# Design review: a nanobody against a Haloarcula AbrB/MazE/SpoVT protein

The surface under review belongs to an AbrB/MazE/SpoVT family DNA-binding domain-containing protein from Haloarcula. It takes in the N-terminal tail, a stretch of strands with their connecting loop, a nearby arginine and the end of the C-terminal helix.

Target sequence: MPADSHTMEVRSGQEVTIRPIKPVGEDAVRVDIEADGVWRLDITREGEIADVVTTRDADGTLADRELPEWIDEVTAKFAQF

Starting nanobody: QVQLVESGGGLVQPGGSLRLSCAASGFTVSDYLMSWVRQAPGEGFEWVSSIWGGFVMNDGDSAKGRFTTSRDDAKNTLYLQMSNLQPEDTGVYYCATGGGLSGGSGGTSWGQGTQVTVSS

Co-folded model of the target and the binder:
């Protein structure tokens, strides 16, 4: 059954929630990656990050955050969907 | 050949419900991003929802939780369950491959649409 989010454990032991928001063109999806903050990314079906739309800290405030080191585990799931 | 056929539209009173169907042939719907879009009289196209892999994406502002998008892979068919319909939901509803709103380049396919009219 389709769902609005998917939760997975990444190598740091954190639980991460993937929440697709909307399509971007023909081959990408805007998603929120929720962990100890939120990264809003545009990710292709091949698992490439096409854009870093916004990043937010745990308080929900816009923040200048680097992508987490485990992000490749998340993006790899997009080739499986 | 790729074909999308919408059905299930009609005339309903405010507060009513409809289930729209999009029967697909020539490809497997579960392999693609699929979308519902709509066009009200005299207006542009508006994205309603998408389904991709195991995910559903909805336009929360327009639908306000009233629409549910689903897929029956055995029938190769998309559904849009609409509830508590209001006159502003009146329009032609289309299913499409991809996001549905990009300018037609690169393989987006659309159905013919199904009319939804909400009026007392």
């Amino acid at each position: 059954m389709p769902a609005d989010s998917h939760t997975m454990e990444v190598r740091s032991g954190q639980e991460v929630t993937i929440r697709p928001i909307k399509p971007v063109g023909e081959d990408a999806v805007r998603v929120d990656i929720e962990a100890d903050g939120v990264w809003r990314l545009d990710i292709t079906r091949e698992g490439e990050i096409a854009d870093v739309v916004t990043t937010r800290d745990a308080d929900g405030t816009l923040a200048d955050r680097e992508l987490p080191e485990w992000i490749d585990e998340v993006t790899a799931k997009f080739a499986q969907f | 050949q790729v074909q999308l056929v919408e059905s299930g539209g009609g005339l309903v009173q405010p507060g009513g419900s409809l289930r729209l169907s999009c029967a697909a042939s020539g490809f497997t719907v579960s392999d693609y991003l699929m979308s519902w879009v709509r066009q009200a009289p005299g207006e542009g196209f508006e994205w309603v929802s998408s389904i991709w892999g195991g995910f559903v994406m909805n336009d929360g502002d327009s639908a306000k939780g009233r629409f549910t998008t689903s897929r029956d892979d055995a029938k190769n068919t998309l559904y849009l369950q609409m509830s508590n319909l209001q006159p502003e939901d009146t329009g032609v509803y289309y299913c499409a491959t991809g996001g549905g709103l990009s300018g037609g380049s690169g393989g987006t396919s659309w159905g013919q649409g199904t009319q939804v009219t909400v009026s007392s």

Numbering is sequential along each chain and follows no antibody scheme. All structures and outcomes here are model predictions, and none comes from an experiment.

The starting binder engages mainly through CDR2. Its G54 and V56 pair with the backbone of target A3, while W52 lies against target V29, R45, F78 and F81. Binder F55 covers target H6, I18, P20 and F81, and M57 spans target P20, I21, K22 and V29. Binder L33, W47 and S50 gather around target P23. Each round is compared with the baseline, the best design up to that point.

## CDR2 along the N-terminal tail and strands

Round 1 makes the substitution G54→I, and predicted affinity is higher. The backbone pairing with target A3 persists, and I54 adds packing and a backbone hydrogen bond to target H6. Replacing a flexible glycine may also steady the loop. This variant becomes the baseline.

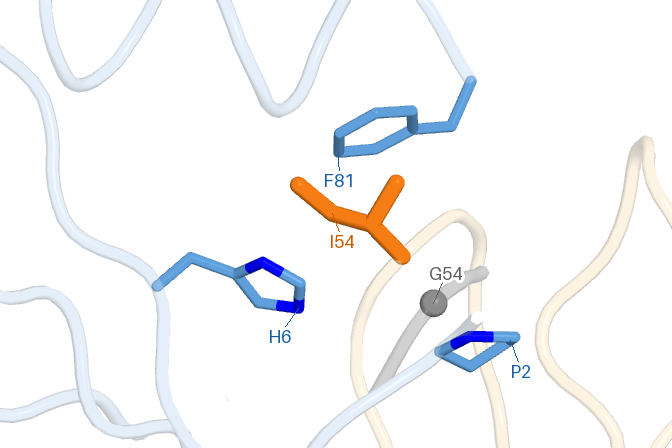
G54→I beside target P2, H6 and F81, with the old side chain in gray, the new one in orange and target residues in blue. Throughout, dashed lines are the polar contacts of just the one model drawn; the text goes by what most predictions agree on, which may be fewer bonds.

Round 2 tries S50→D, a large predicted loss. Serine rests against target P23, whereas the aspartate variant cannot be placed reliably. Burying a charge against a nonpolar proline ring is a plausible cost.

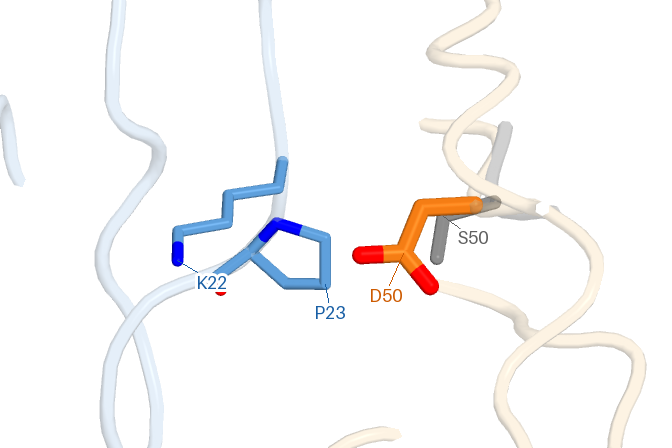
S50→D laid onto the earlier pose, near target K22 and P23.

Round 3 combines S50→N, I51→A, G53→S and F55→W, and predicted binding is sharply reduced. In the baseline, S50 meets target P23, I51 meets target P2, and F55 fits among target H6, I18, P20 and F78. The larger side chains may crowd the interface, but no dependable complex emerges to show which substitution matters.

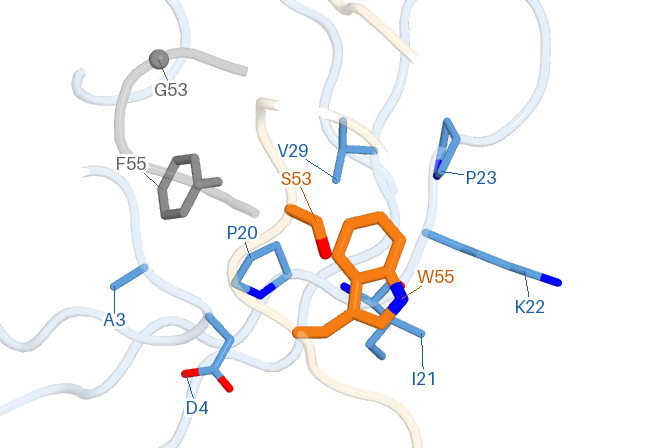
F55→W and G53→S laid onto the earlier pose, with target A3, D4, P20 to P23 and V29.

With D31→N, I51→R and F55→Y, round 4 underperforms in silico. Position 31 still only grazes the target, and R51 keeps the contact with target P2. Y55 gains target S5 but loses I18 and F78, suggesting that its hydroxyl suits this hydrophobic patch poorly.

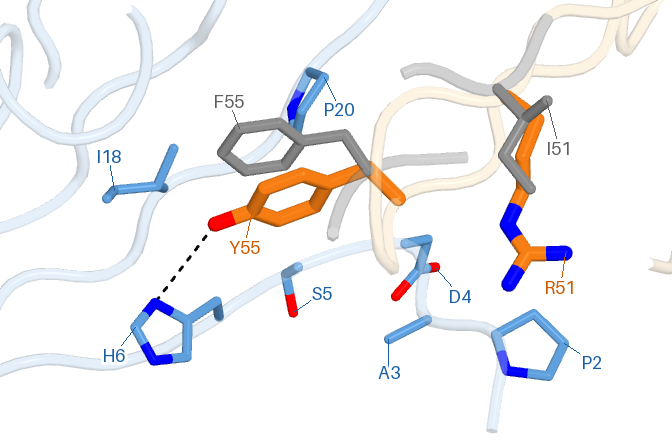
F55→Y and I51→R with target P2 to H6, I18 and P20.

Round 5 introduces D31→N, M57→R and N58→K, which are predicted to diminish binding greatly. The variant's placement is uncertain. M57 has much the broadest contact of the replaced residues, running along target P20 to P23 and V29, so a positive charge there, beside target K22, is a reasonable suspect.

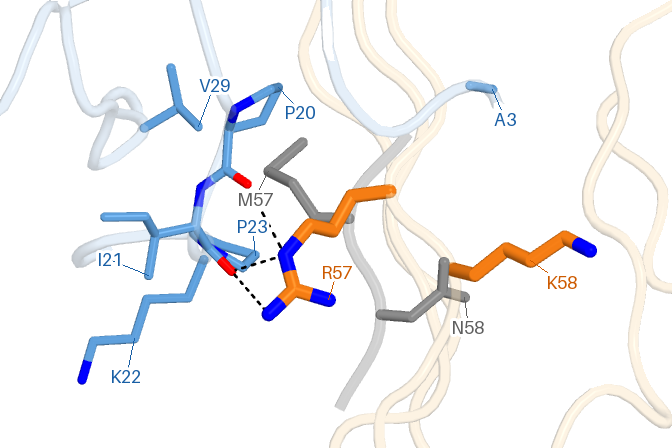
M57→R and N58→K with target A3, P20 to P23 and V29.

In round 6, I54→P lowers predicted affinity. Proline keeps the pairing with target A3 and touches target F81, but gives up both packing and hydrogen bonding with target H6. Its rigid backbone, which lacks an amide hydrogen, may be responsible.

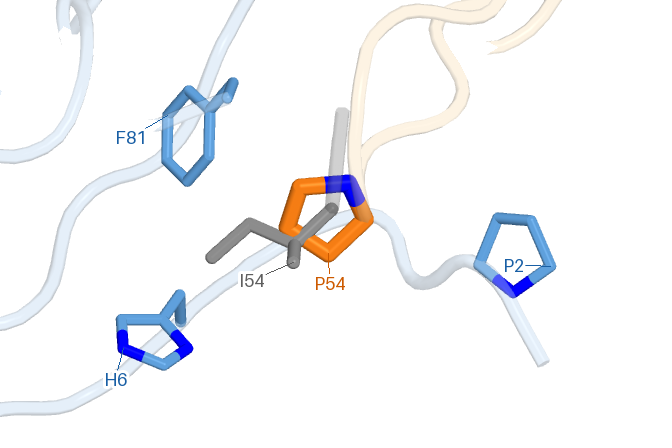
I54→P beside target P2, H6 and F81.

Round 7 tests I54→T and underperforms by a wide margin in silico. The model finds no trustworthy arrangement to compare with isoleucine's hold on target A3 and H6, so the contacts leave this result unexplained. The baseline still carries only G54→I.

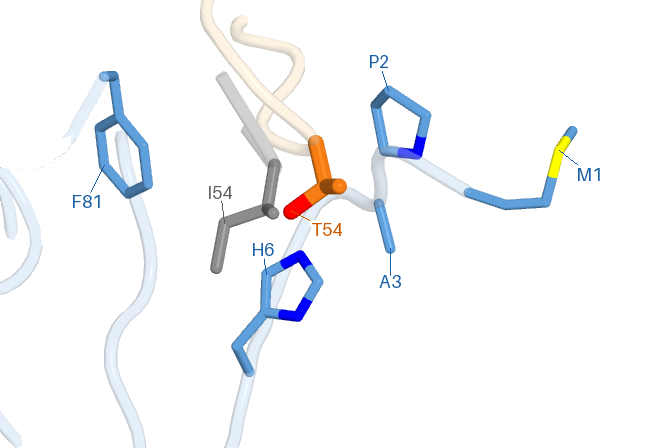
I54→T laid onto the earlier pose, near target M1 to A3, H6 and F81.

## CDR1 and CDR2 around target V29 and R45

Round 8 brings D31→R, L33→I, V56→T and N58→H, and predicted binding is improved. Where L33 touches target P23, I33 lies against target D27, A28, V29 and R45. R31 hydrogen-bonds through its backbone to target R45, T56 preserves the pairing with target A3, and H58 has no lasting partner. Binder G99 also gains a backbone pairing with target G25. Isoleucine's branched shape may fit this strand better, though no substitution is isolated. All four enter the baseline.

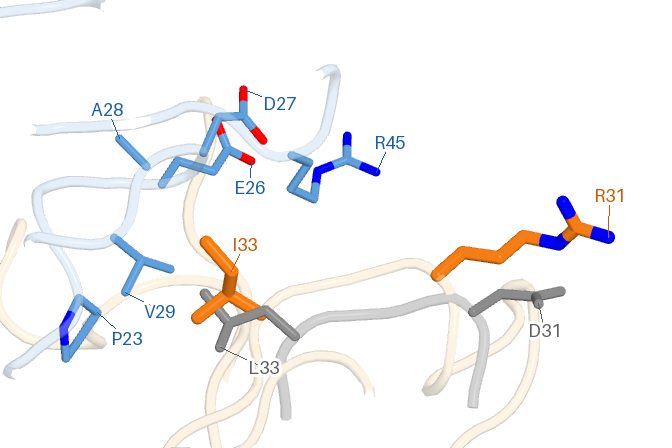
L33→I and D31→R with target P23, E26 to V29 and R45.

R31→G, S35→F and I51→Y give a large predicted loss in round 9. F35 and Y51 make closer contact with target P23 and P2, respectively, but G31 drops the hydrogen bond to target R45. Binder Y32, I33 and F55 also part from target R45, V29 and F78, in that order. The added rings may wedge the surfaces apart, or glycine may loosen CDR1.

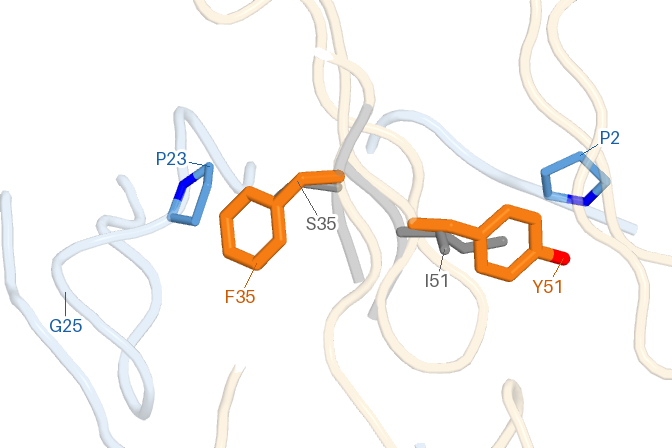
S35→F and I51→Y with target P2, P23 and G25.

Round 10 makes I33→N, T56→D and M57→I, and predicted affinity is lower. Polar N33 only skims the surface that isoleucine covers, and I57 no longer reaches target K22 or V29. Binder R31 and Y32 lose their contacts with target R45, while D56 stays paired with target A3. Reduced nonpolar packing is a likely cause.

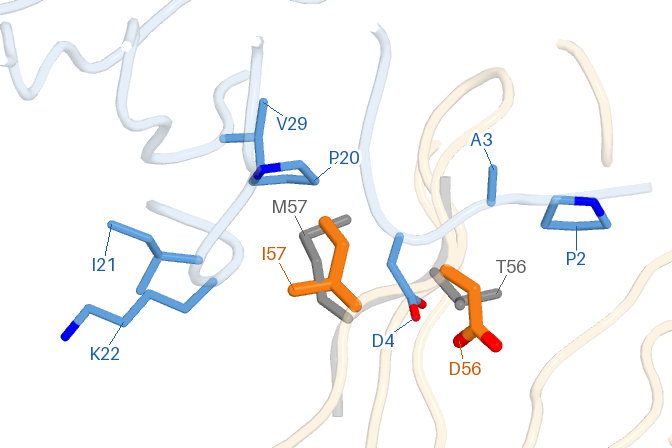
M57→I and T56→D with target P2 to D4, P20 to K22 and V29.

For round 11, Y32→F, S50→T, I51→Q and M57→L leave predicted binding far lower. T50 still meets target P23, but L57 falls short of target V29, binder positions 31 to 33 release target R45, and F55 leaves target F78. New contacts from binder W52 and I54 apparently do not compensate. Mostly conservative changes can thus rearrange much of the interface, and the round 8 design remains the baseline.

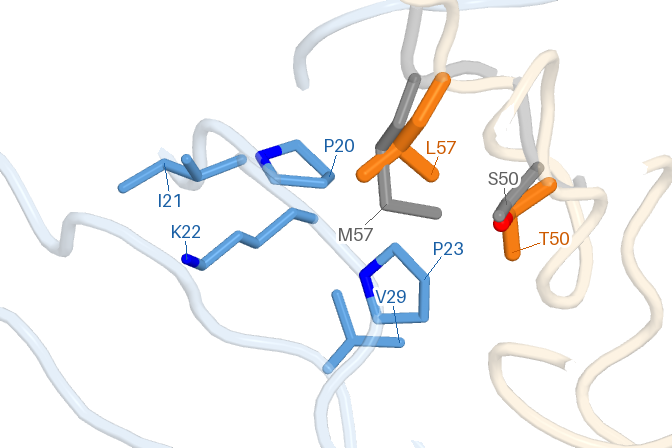
M57→L and S50→T with target P20 to P23 and V29.

## CDR3 at the connecting loop, CDR2 at the tail

Round 12, with binder V29→L, G99→S and G104→N, outperforms the baseline in silico. S99 retains the backbone pairing with target G25 and adds packing against target P23. L29 and N104 make no persistent contact, though they could act indirectly. Elsewhere, W52 bonds to the backbone of target F78, I54 regains its bond to target H6, and F55 reaches target K77, while some packing against target S5, R45 and F81 disappears. All three substitutions are carried forward.

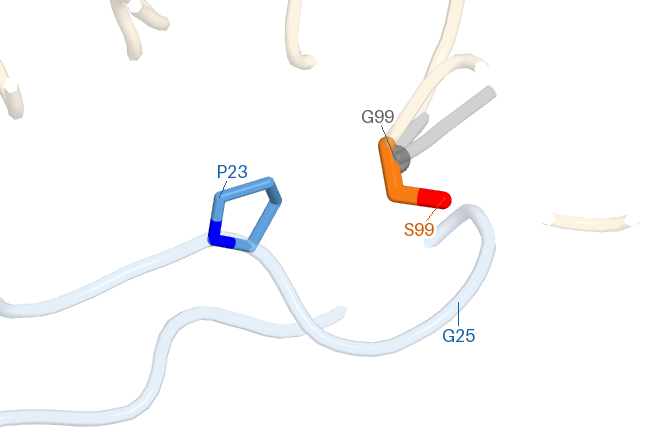
G99→S beside target P23 and G25.

Round 13 applies T56→V, T97→K and G98→N, for a steep predicted loss. In this baseline, T56 hydrogen-bonds to target D4 and the neighboring backbone, and T97 bonds to target E26. Valine keeps the main-chain pairing but has no hydroxyl, K97 loses its partner, and binder H58 loses a bond to target D4. These polar links probably matter, although the effect of N98 cannot be separated.

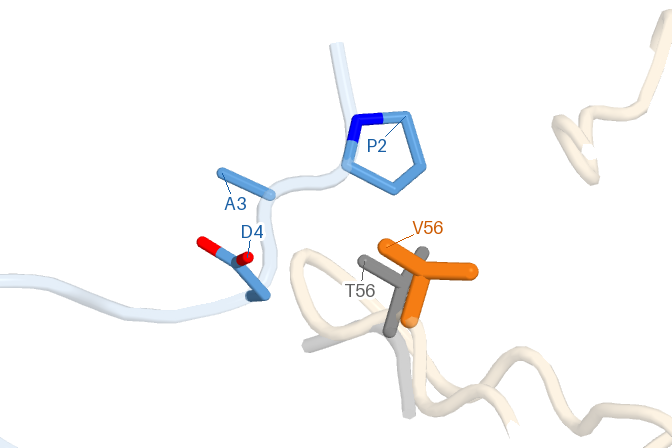
T56→V beside target P2, A3 and D4.

In round 14, R31→D, I54→E, T56→V and M57→L are predicted to diminish binding severely. The replaced residues together contact target R45, H6, D4 and V29, and the variant has no reliable modelled position. Disturbing several anchors at once may be the cause.

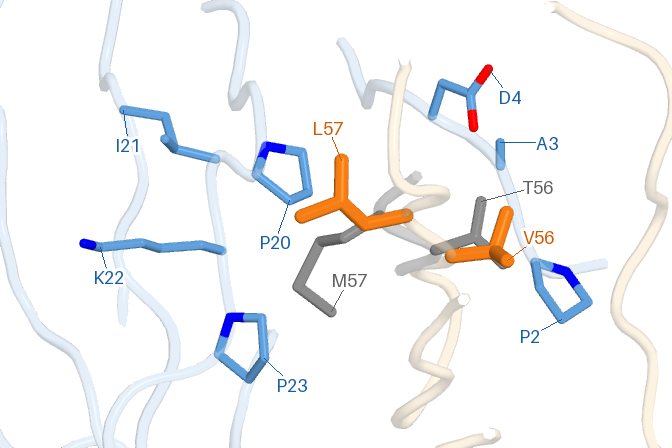
M57→L and T56→V with target P2 to D4 and P20 to P23.

Round 15 makes G103→R, and predicted binding is essentially unchanged. Neither residue holds a contact with the target, which may explain the tolerance for a large charged side chain. The substitution is not kept.

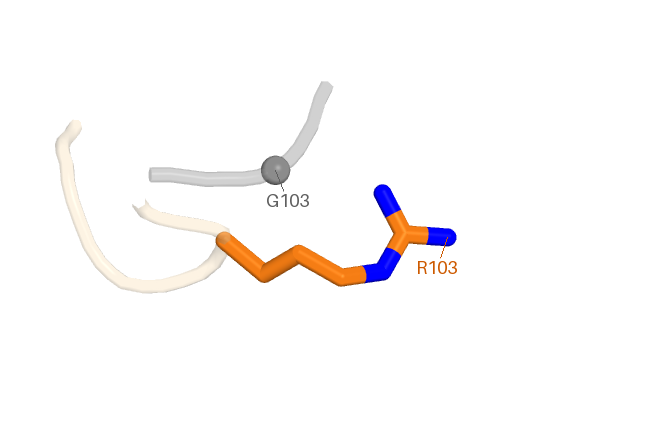
G103→R, with no target residue close enough to draw.

Round 16 combines R31→K, I54→E, S99→A and N104→G, and predicted affinity stays about level. K31, E54 and A99 preserve the backbone hydrogen bonds to target R45, A3, H6 and G25, and position 104 remains out of contact. E54 loses packing on target H6 but bonds to the backbone of target M1, possibly an even trade. The baseline stands.

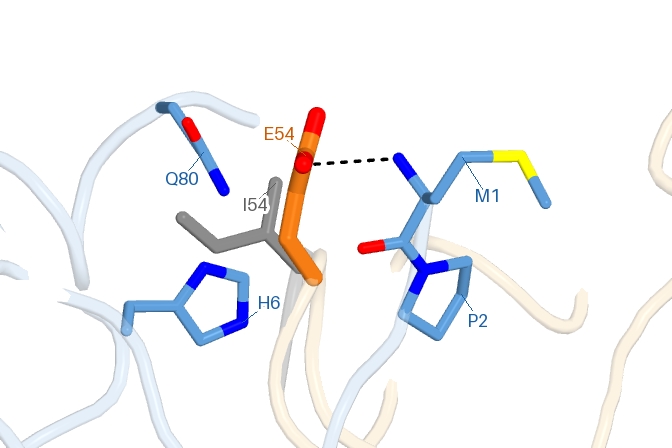
I54→E with target M1, P2, H6 and Q80.

## The whole interface

The best design is that of round 12, which far outperforms the start in silico. It carries V29→L, D31→R, L33→I, G54→I, V56→T, N58→H, G99→S and G104→N.

Final nanobody: QVQLVESGGGLVQPGGSLRLSCAASGFTLSRYIMSWVRQAPGEGFEWVSSIWGIFTMHDGDSAKGRFTTSRDDAKNTLYLQMSNLQPEDTGVYYCATGSGLSGNSGGTSWGQGTQVTVSS

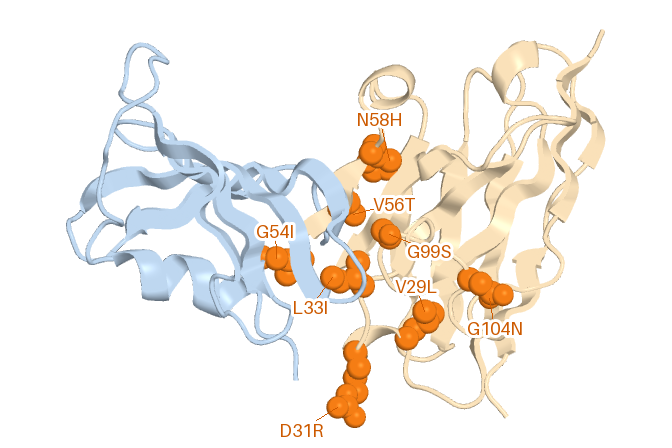
The final complex, with the target in pale blue, the binder in pale orange and side chains that differ from the start as orange spheres.

The predictions favor a binder whose CDR2 pairs with the backbone of target A3 and presents a hydrophobic core: W52 toward target V29 and F78, F55 toward target I18 and P20, and a long, flexible M57 reaching target V29. Isoleucine at 54 is the only individually demonstrated predicted gain, although glutamate is tolerated in one combination that keeps the backbone bond to target H6. Grouped substitutions also favor nonpolar I33, hydrogen-bonding T56 and H58 facing target D4, T97 facing target E26, and a small serine or alanine at 99. Either arginine or lysine serves at 31, where the backbone makes the contact.

The clearest things to avoid are aspartate at 50, where a small serine is favored, and proline or threonine at 54. Every variant that replaces I51, F55 or M57 also has lower predicted affinity, though always alongside other substitutions.